# Fitting a helical minibinder to a bacterial coil containing protein

The site on this bacterial coil containing protein posed a problem of mixed chemistry. Its helices and loops placed hydrophobic side chains beside charged groups and exposed backbone, so a binder had to cover nonpolar surface while finding partners for the polar atoms it shielded from water.

Target sequence: MPHTLKEQEISMLRAEIEMLINERQGLLKTTGAAAVFIANLDSDALPEGTYEAAEMLSNCLNDLPEETLRDALEKVKAELAAGE

Starting minibinder, 86 residues: GVRKLREVIASYREVLRSFKKSLKKLKAWVERLYRSGESIARYRRAAWLFPAMTRTYRRITSVLKREEAVLAAMLAAGFTAADDND

Predicted starting complex, target first:
């Protein structure tokens, strides 16, 4: 009985972890796309209202752990190569 | 693997090359806004963006340097492109 309940708890935790990993992949894709977007900004063509958003986005990228930034850049590379 | 890591490194170098061009354009634009004196608000926004983007450039450069160090360690350990299992 106790080890059967522990096995069920472990299985539920594994499912939750898998869900969180999937959500993270989507956030990494967004983050990597943001980094590439910032890398290719054309300041001469930026609409007036977008400078604050660009600064905020750069600051968000700057606050990430380095390994998260690395993972995001790798995620975007894989998506760009596959997509088109 | 060595092959995949070389591809990743090449991708980072391309991103950084574009980023350096973008930073040069922004720096020149900040300087133009300063000289023109047209709008203090526009000058401030561009001037604040520049250091934020410069820091992002430095952080991506740090990622690249770590990946290059990993590649160098793999090559020193005798790995080759033929040993690529990633």
């Amino acid at each position: 009985m106790p080890h059967t309940l522990k096995e069920q708890e472990i299985s539920m935790l594994r499912a939750e972890i898998e869900m969180l990993i999937n959500e993270r992949q989507g956030l990494l894709k967004t983050t990597g796309a943001a980094a590439v977007f910032i890398a290719n900004l054309d300041s001469d063509a930026l609409p007036e209202g977008t400078y604050e958003a660009a600064e905020m986005l750069s600051n968000c990228l700057n606050d990430l752990p380095e390994e998260t930034l690395r993972d995001a850049l790798e995620k975007v590379k894989a998506e760009l190569a596959a997509g088109e | 693997g060595v092959r995949k890591l070389r591809e990743v490194i090449a991708s980072y170098r391309e991103v950084l090359r574009s980023f350096k061009k973008s930073l040069k354009k922004l720096k020149a634009w900040v300087e133009r806004l300063y000289r023109s004196g047209e709008s203090i608000a526009r000058y401030r926004r561009a001037a604040w963006l520049f250091p934020a983007m410069t820091r992002t450039y430095r952080r991506i450069t740090s990622v690249l340097k770590r990946e290059e160090a990993v590649l160098a360690a793999m090559l020193a350990a005798g790995f080759t492109a033929a040993d690529d299992n990633d």

Structures and outcomes alike were computed, not measured, so every verdict on binding is a prediction from a modeled interface.

Two binder helices faced the target. Each step made substitutions in the reference, the best binder up to that point, and was compared with it.

## Backbone contacts and their flanks

Step 1, F19H in binder helix 1, was predicted to be beneficial. Phenylalanine had rested against target I38 and A39. Histidine gave up I38 but kept both the packing and a backbone-to-backbone hydrogen bond with A39. A smaller, more polar ring may have suited a spot so close to target backbone. This variant became the reference.

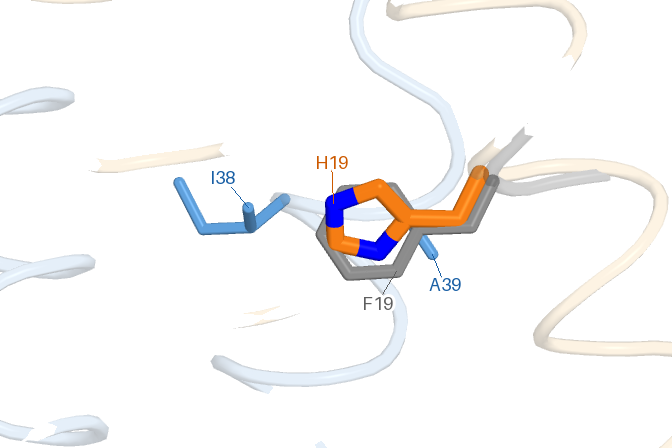
F19H beside target I38 and A39, with the old side chain in gray, the new one in orange and target residues in blue. In every panel, a dashed line is a polar contact in that particular model; the discussion ignores those that don't recur across predictions.

In step 2, R55Q in helix 2 was predicted to be strongly deleterious. The arginine had hydrogen-bonded to target N59. Glutamine is shorter and uncharged, but the variant could not be placed reliably on the target, so the cause remained uncertain. Binder R55 stayed.

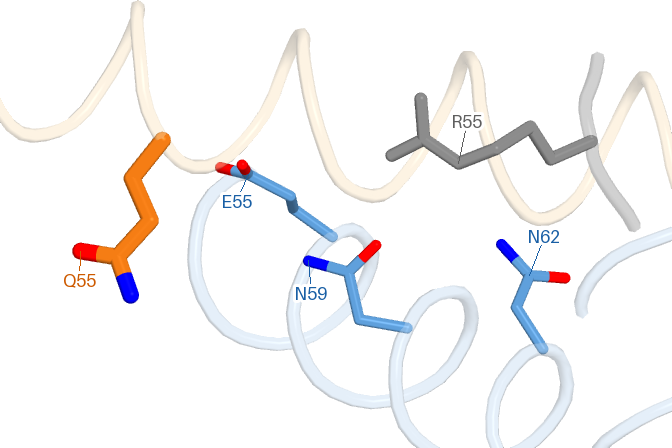
R55Q, laid onto the earlier design's pose, near target E55, N59 and N62.

Step 3 made Y12L in helix 1, a substitution predicted to be beneficial. Both side chains lay against target L73, so the contacts did not explain the difference. Leucine may have fitted this aliphatic neighbor more easily, with no hydroxyl to accommodate. It was carried forward.

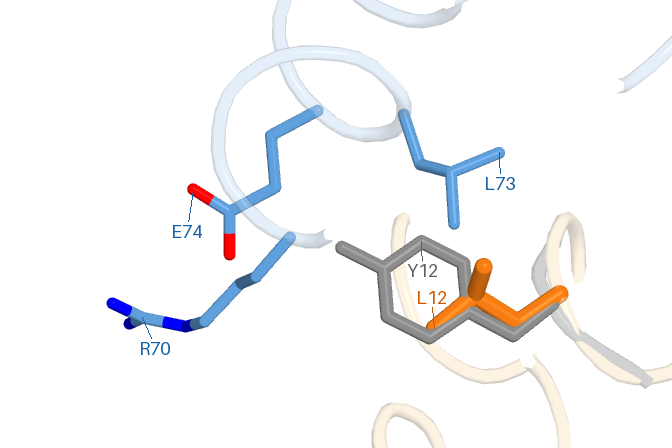
Y12L with target R70, L73 and E74.

Step 4 returned to binder position 19 with H19Q, which was predicted to be deleterious. Glutamine preserved the packing and backbone hydrogen bond with target A39, leaving no obvious loss. Since histidine outranked both phenylalanine and glutamine, the position perhaps favored ring shape and polarity together. The reference kept H19.

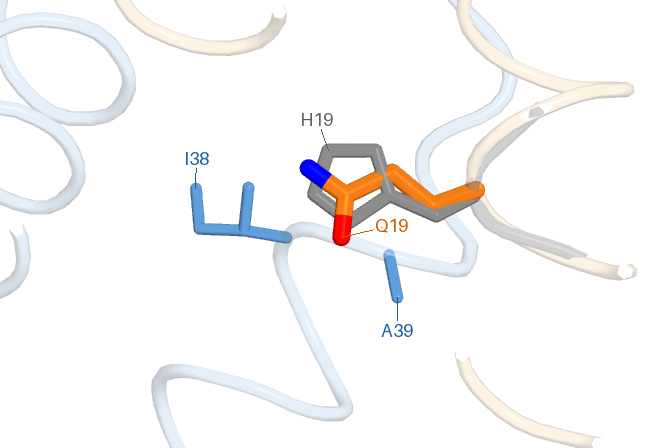
H19Q next to target I38 and A39.

## The central face of helix 2

The pair R45H/L49Y, in step 5, was predicted to be deleterious. Histidine kept the arginine's contact with target Y51 and added a hydrogen bond to target E55. Leucine had covered target Y51, A54 and E55, whereas tyrosine met S43, A54 and S58. Contacts shifted elsewhere too: binder S18 gained a hydrogen bond to target N40, while binder H19 and W29 lost theirs to target A39 and Y51. The larger ring may have displaced the binder, but neither substitution was tested alone. Both were dropped.

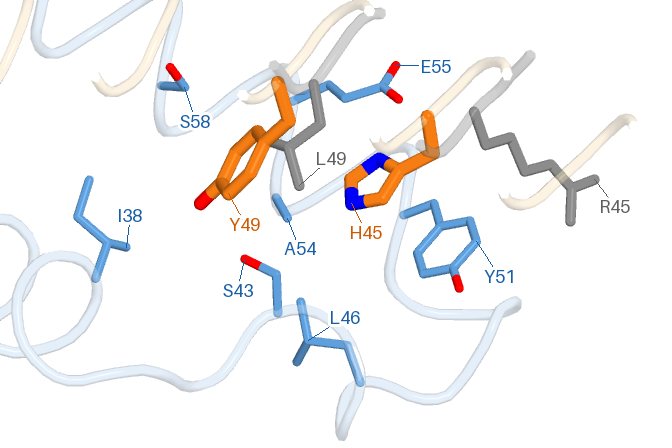
R45H/L49Y among target S43, Y51, A54, E55 and S58.

Step 6 combined M53Y/S62V and was predicted to be deleterious. Methionine had touched target I38 and L41; tyrosine kept I38 and hydrogen-bonded to its backbone, but lost L41. Valine, having no hydroxyl, forfeited the serine's hydrogen bond to target E66 and only grazed that residue. Either loss could have mattered, and the reference was unchanged.

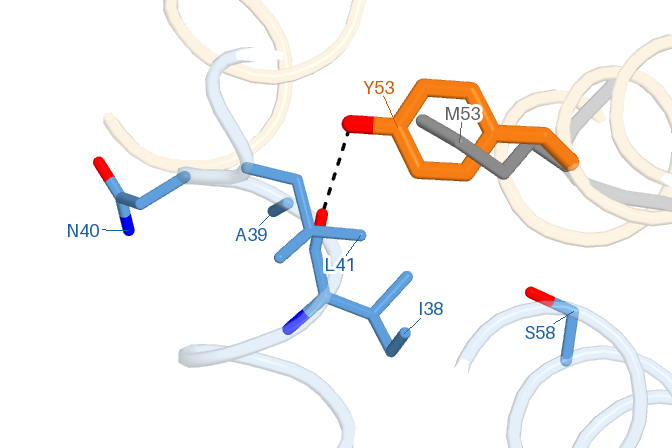
M53Y near target I38, A39 and L41.

For step 7, R59Y, the predicted effect was deleterious. Arginine had hydrogen-bonded to the backbone of target L61, N62 and L64, where a helix gave way to a loop. Tyrosine still packed in this region, but bonded to the backbone of target L64 and E66. A single hydroxyl was probably a poor replacement for a guanidinium group, which can donate to several carbonyls at a helix end. Arginine was retained.

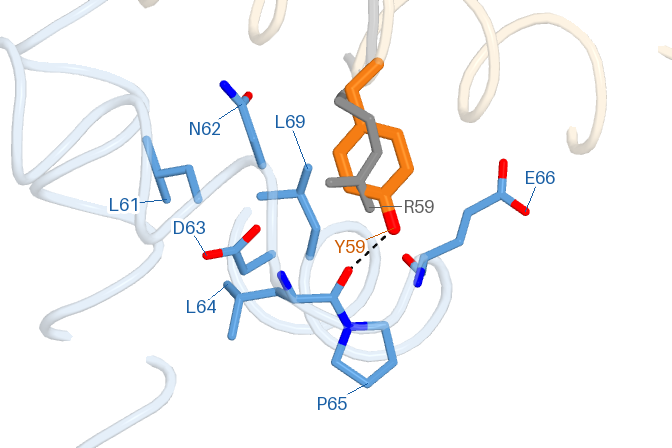
R59Y with target L61, N62, L64, E66 and L69.

## Side chains along both helices

Step 8, S11T in helix 1, was predicted to be neutral. Threonine leaned on target K77 as serine had, and its extra methyl group found no new partner. The reference kept serine.

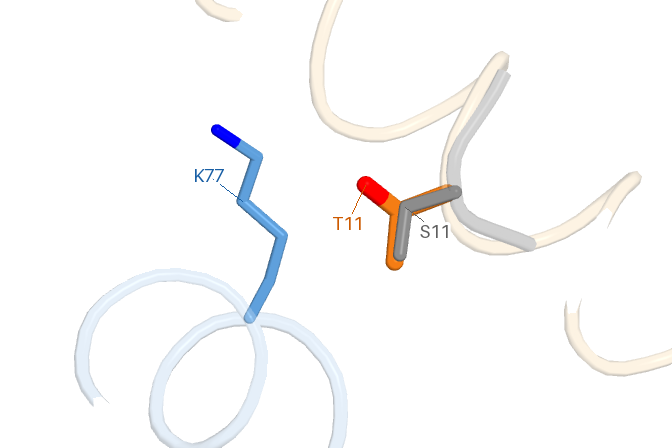
S11T beside target K77.

In step 9, L49H/R59E was predicted to be severely deleterious. No dependable bound arrangement emerged, so the new contacts were unknown. Histidine brought polarity where leucine had covered target Y51, A54 and E55, and glutamate could not donate the arginine's hydrogen bonds to target backbone. Both were plausible costs that could not be separated, and neither substitution was kept.

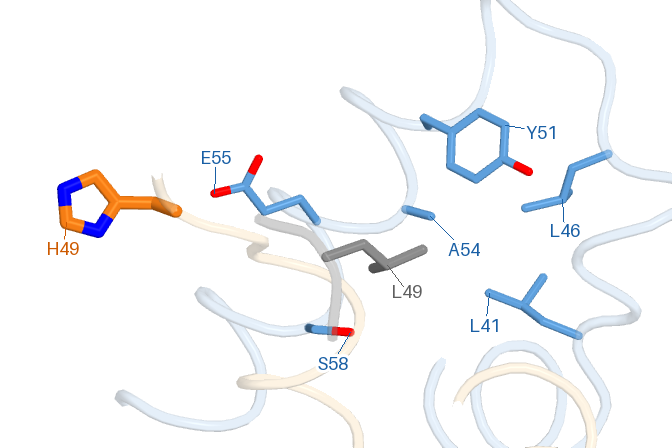
L49H, laid onto the earlier design's pose, near target Y51, A54 and E55.

L26G in helix 1 followed as step 10 and was predicted to be deleterious. Leucine had packed against S43 in a target loop, which glycine scarcely reached. Binder A46 and M53 also lost their respective contacts with target Y51 and I38. Reduced packing and glycine's tendency to loosen helices may both have contributed, and leucine stayed.

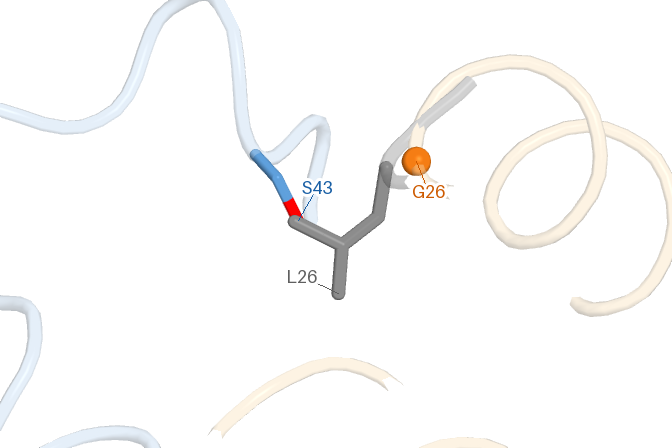
L26G opposite target S43.

Step 11 introduced A52I in helix 2, with a deleterious predicted result. The backbone hydrogen bond to target N62 survived, and isoleucine added contacts with target E55, S58 and N59. However, binder T56 lost its hydrogen bond to the target S58 backbone, and binder A46 left target Y51. The added bulk may have wedged the helices apart, and alanine was retained.

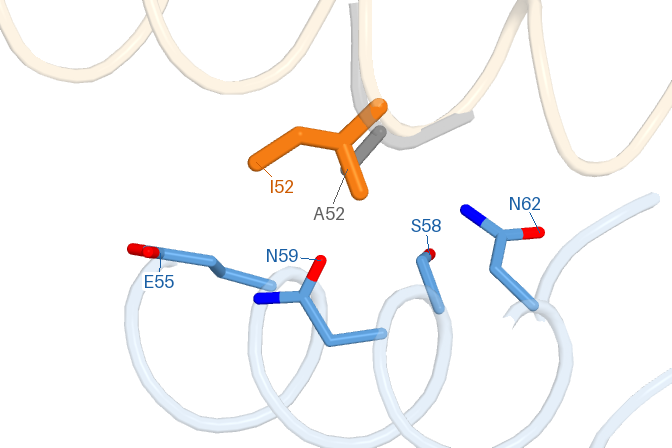
A52I facing target E55, S58, N59 and N62.

Step 12, E67Y in helix 2, was predicted to be deleterious. Glutamate had sat near the like charge of target E74; tyrosine hydrogen-bonded to that residue and kept the packing against target R70. These apparently favorable local changes did not explain the outcome, although binder V63 did lose a backbone hydrogen bond to target E66. The substitution was set aside.

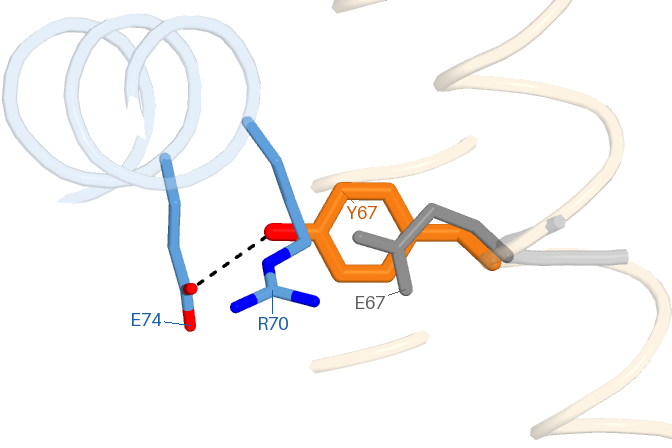
E67Y alongside target R70 and E74.

In step 13, T56S in helix 2 was predicted to be deleterious. Serine maintained hydrogen bonding to target N62, but lost the packing on target L61 and the bond to the target S58 backbone. Threonine's methyl group probably both supplied nonpolar contact and oriented the hydroxyl. The reference kept T56.

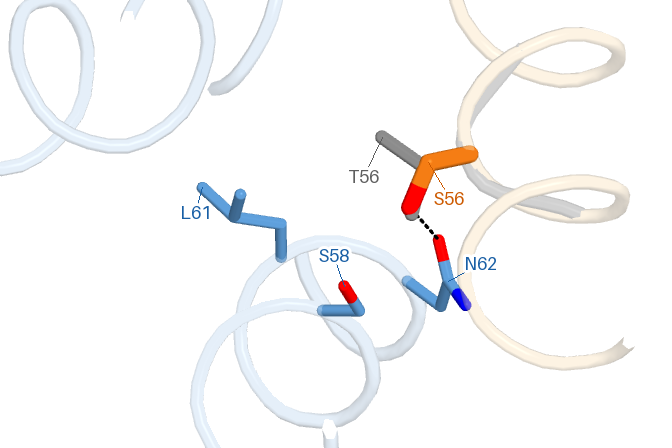
T56S with target S58, L61 and N62.

Step 14 placed A46I in helix 2, and the prediction was deleterious. Isoleucine touched target Y51 as alanine had, but binder W29 lost its hydrogen bond to that tyrosine, and binder R45 and L49 lost their packing against it. One enlarged side chain seemed to crowd others off a shared partner. Alanine remained.

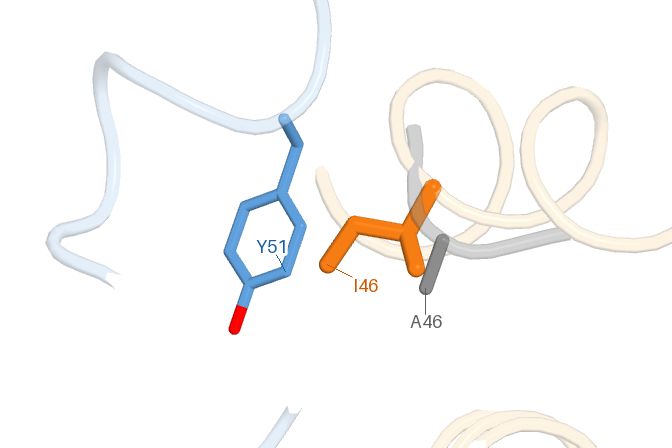
A46I against target Y51.

## The two ends of helix 1

Step 15 paired V8F/S11F, which was predicted to be beneficial. Valine had only brushed target E74, whereas binder F8 spread across target R70, L73, E74 and K77. Binder F11 kept the serine's contact with target K77 and added L73 and V76. The rings probably covered nonpolar surface, including the hydrocarbon stems of charged residues, that shorter side chains had left open. This fitted the neutral result for S11T, though neither phenylalanine could be credited alone. Both entered the reference.

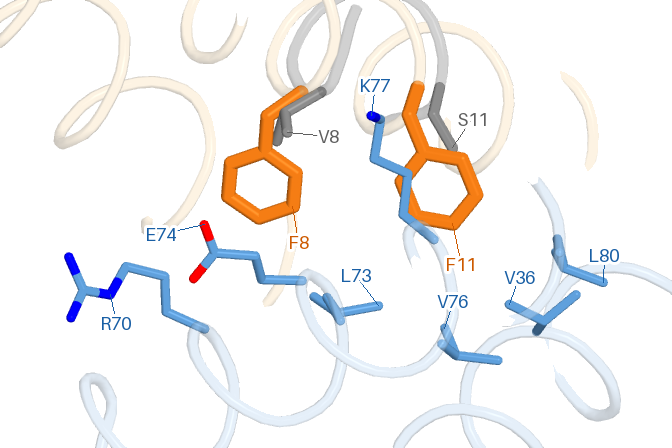
V8F/S11F with target R70, L73, E74, V76 and K77.

In step 16, W29R was predicted to be beneficial. Tryptophan had contacted target S43 and D44 and hydrogen-bonded to target Y51. Arginine kept the S43 contact and the hydrogen bond, packed against Y51, and formed salt bridges with target D44 and E48. A flexible cation likely complemented this acidic patch better than a neutral ring, and it was carried forward.

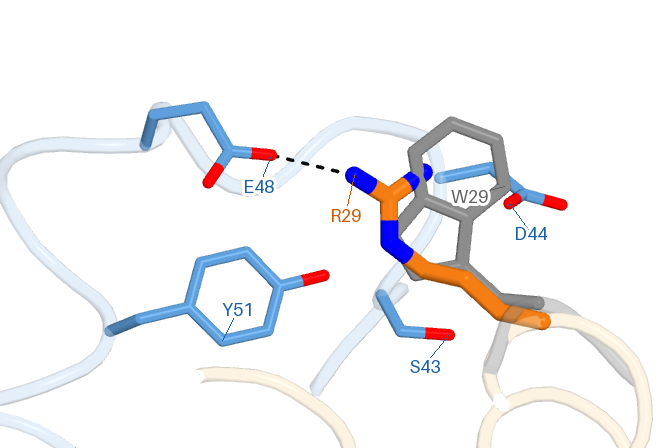
W29R among target S43, D44, E48 and Y51.

## The whole interface

The best design carried V8F/S11F/Y12L/F19H/W29R. It ranked far above the start in predicted binding, and its interface was modeled with confidence.

Final sequence: GVRKLREFIAFLREVLRSHKKSLKKLKARVERLYRSGESIARYRRAAWLFPAMTRTYRRITSVLKREEAVLAAMLAAGFTAADDND

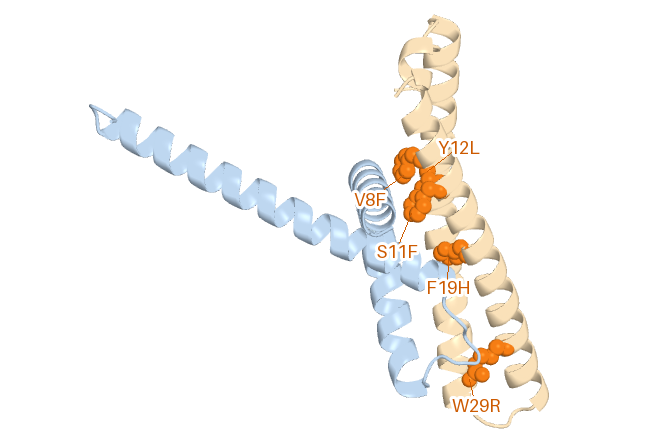
The final complex, with the target in pale blue, the binder in pale orange and side chains that differ from the start as orange spheres.

On binder helix 1, the predictions favored a progression from nonpolar to charged side chains. Phenylalanines at 8 and 11, tested together, and leucine at 12 covered the patch around target L73. Histidine at 19 suited target A39, leucine at 26 reached target S43, and arginine at 29 joined binder K25 and R32 opposite the acidic target residues D42, D44 and E48.

On helix 2, they favored alanines at 46 and 52, threonine at 56 for combined packing and hydrogen bonding, arginine at 55 near target N59 and N62, and arginine at 59 to engage the target backbone. Glutamate outranked tyrosine at 67. Support for binder R45, L49, M53 and S62 was less direct, coming only from paired substitutions.

The predictions argued against adding bulk at the two alanines, trimming binder L26 or T56, and replacing binder R55 or R59. On helix 2 in particular, a new hydrogen bond or broader contact brought no predicted gain when existing contacts were lost along with it.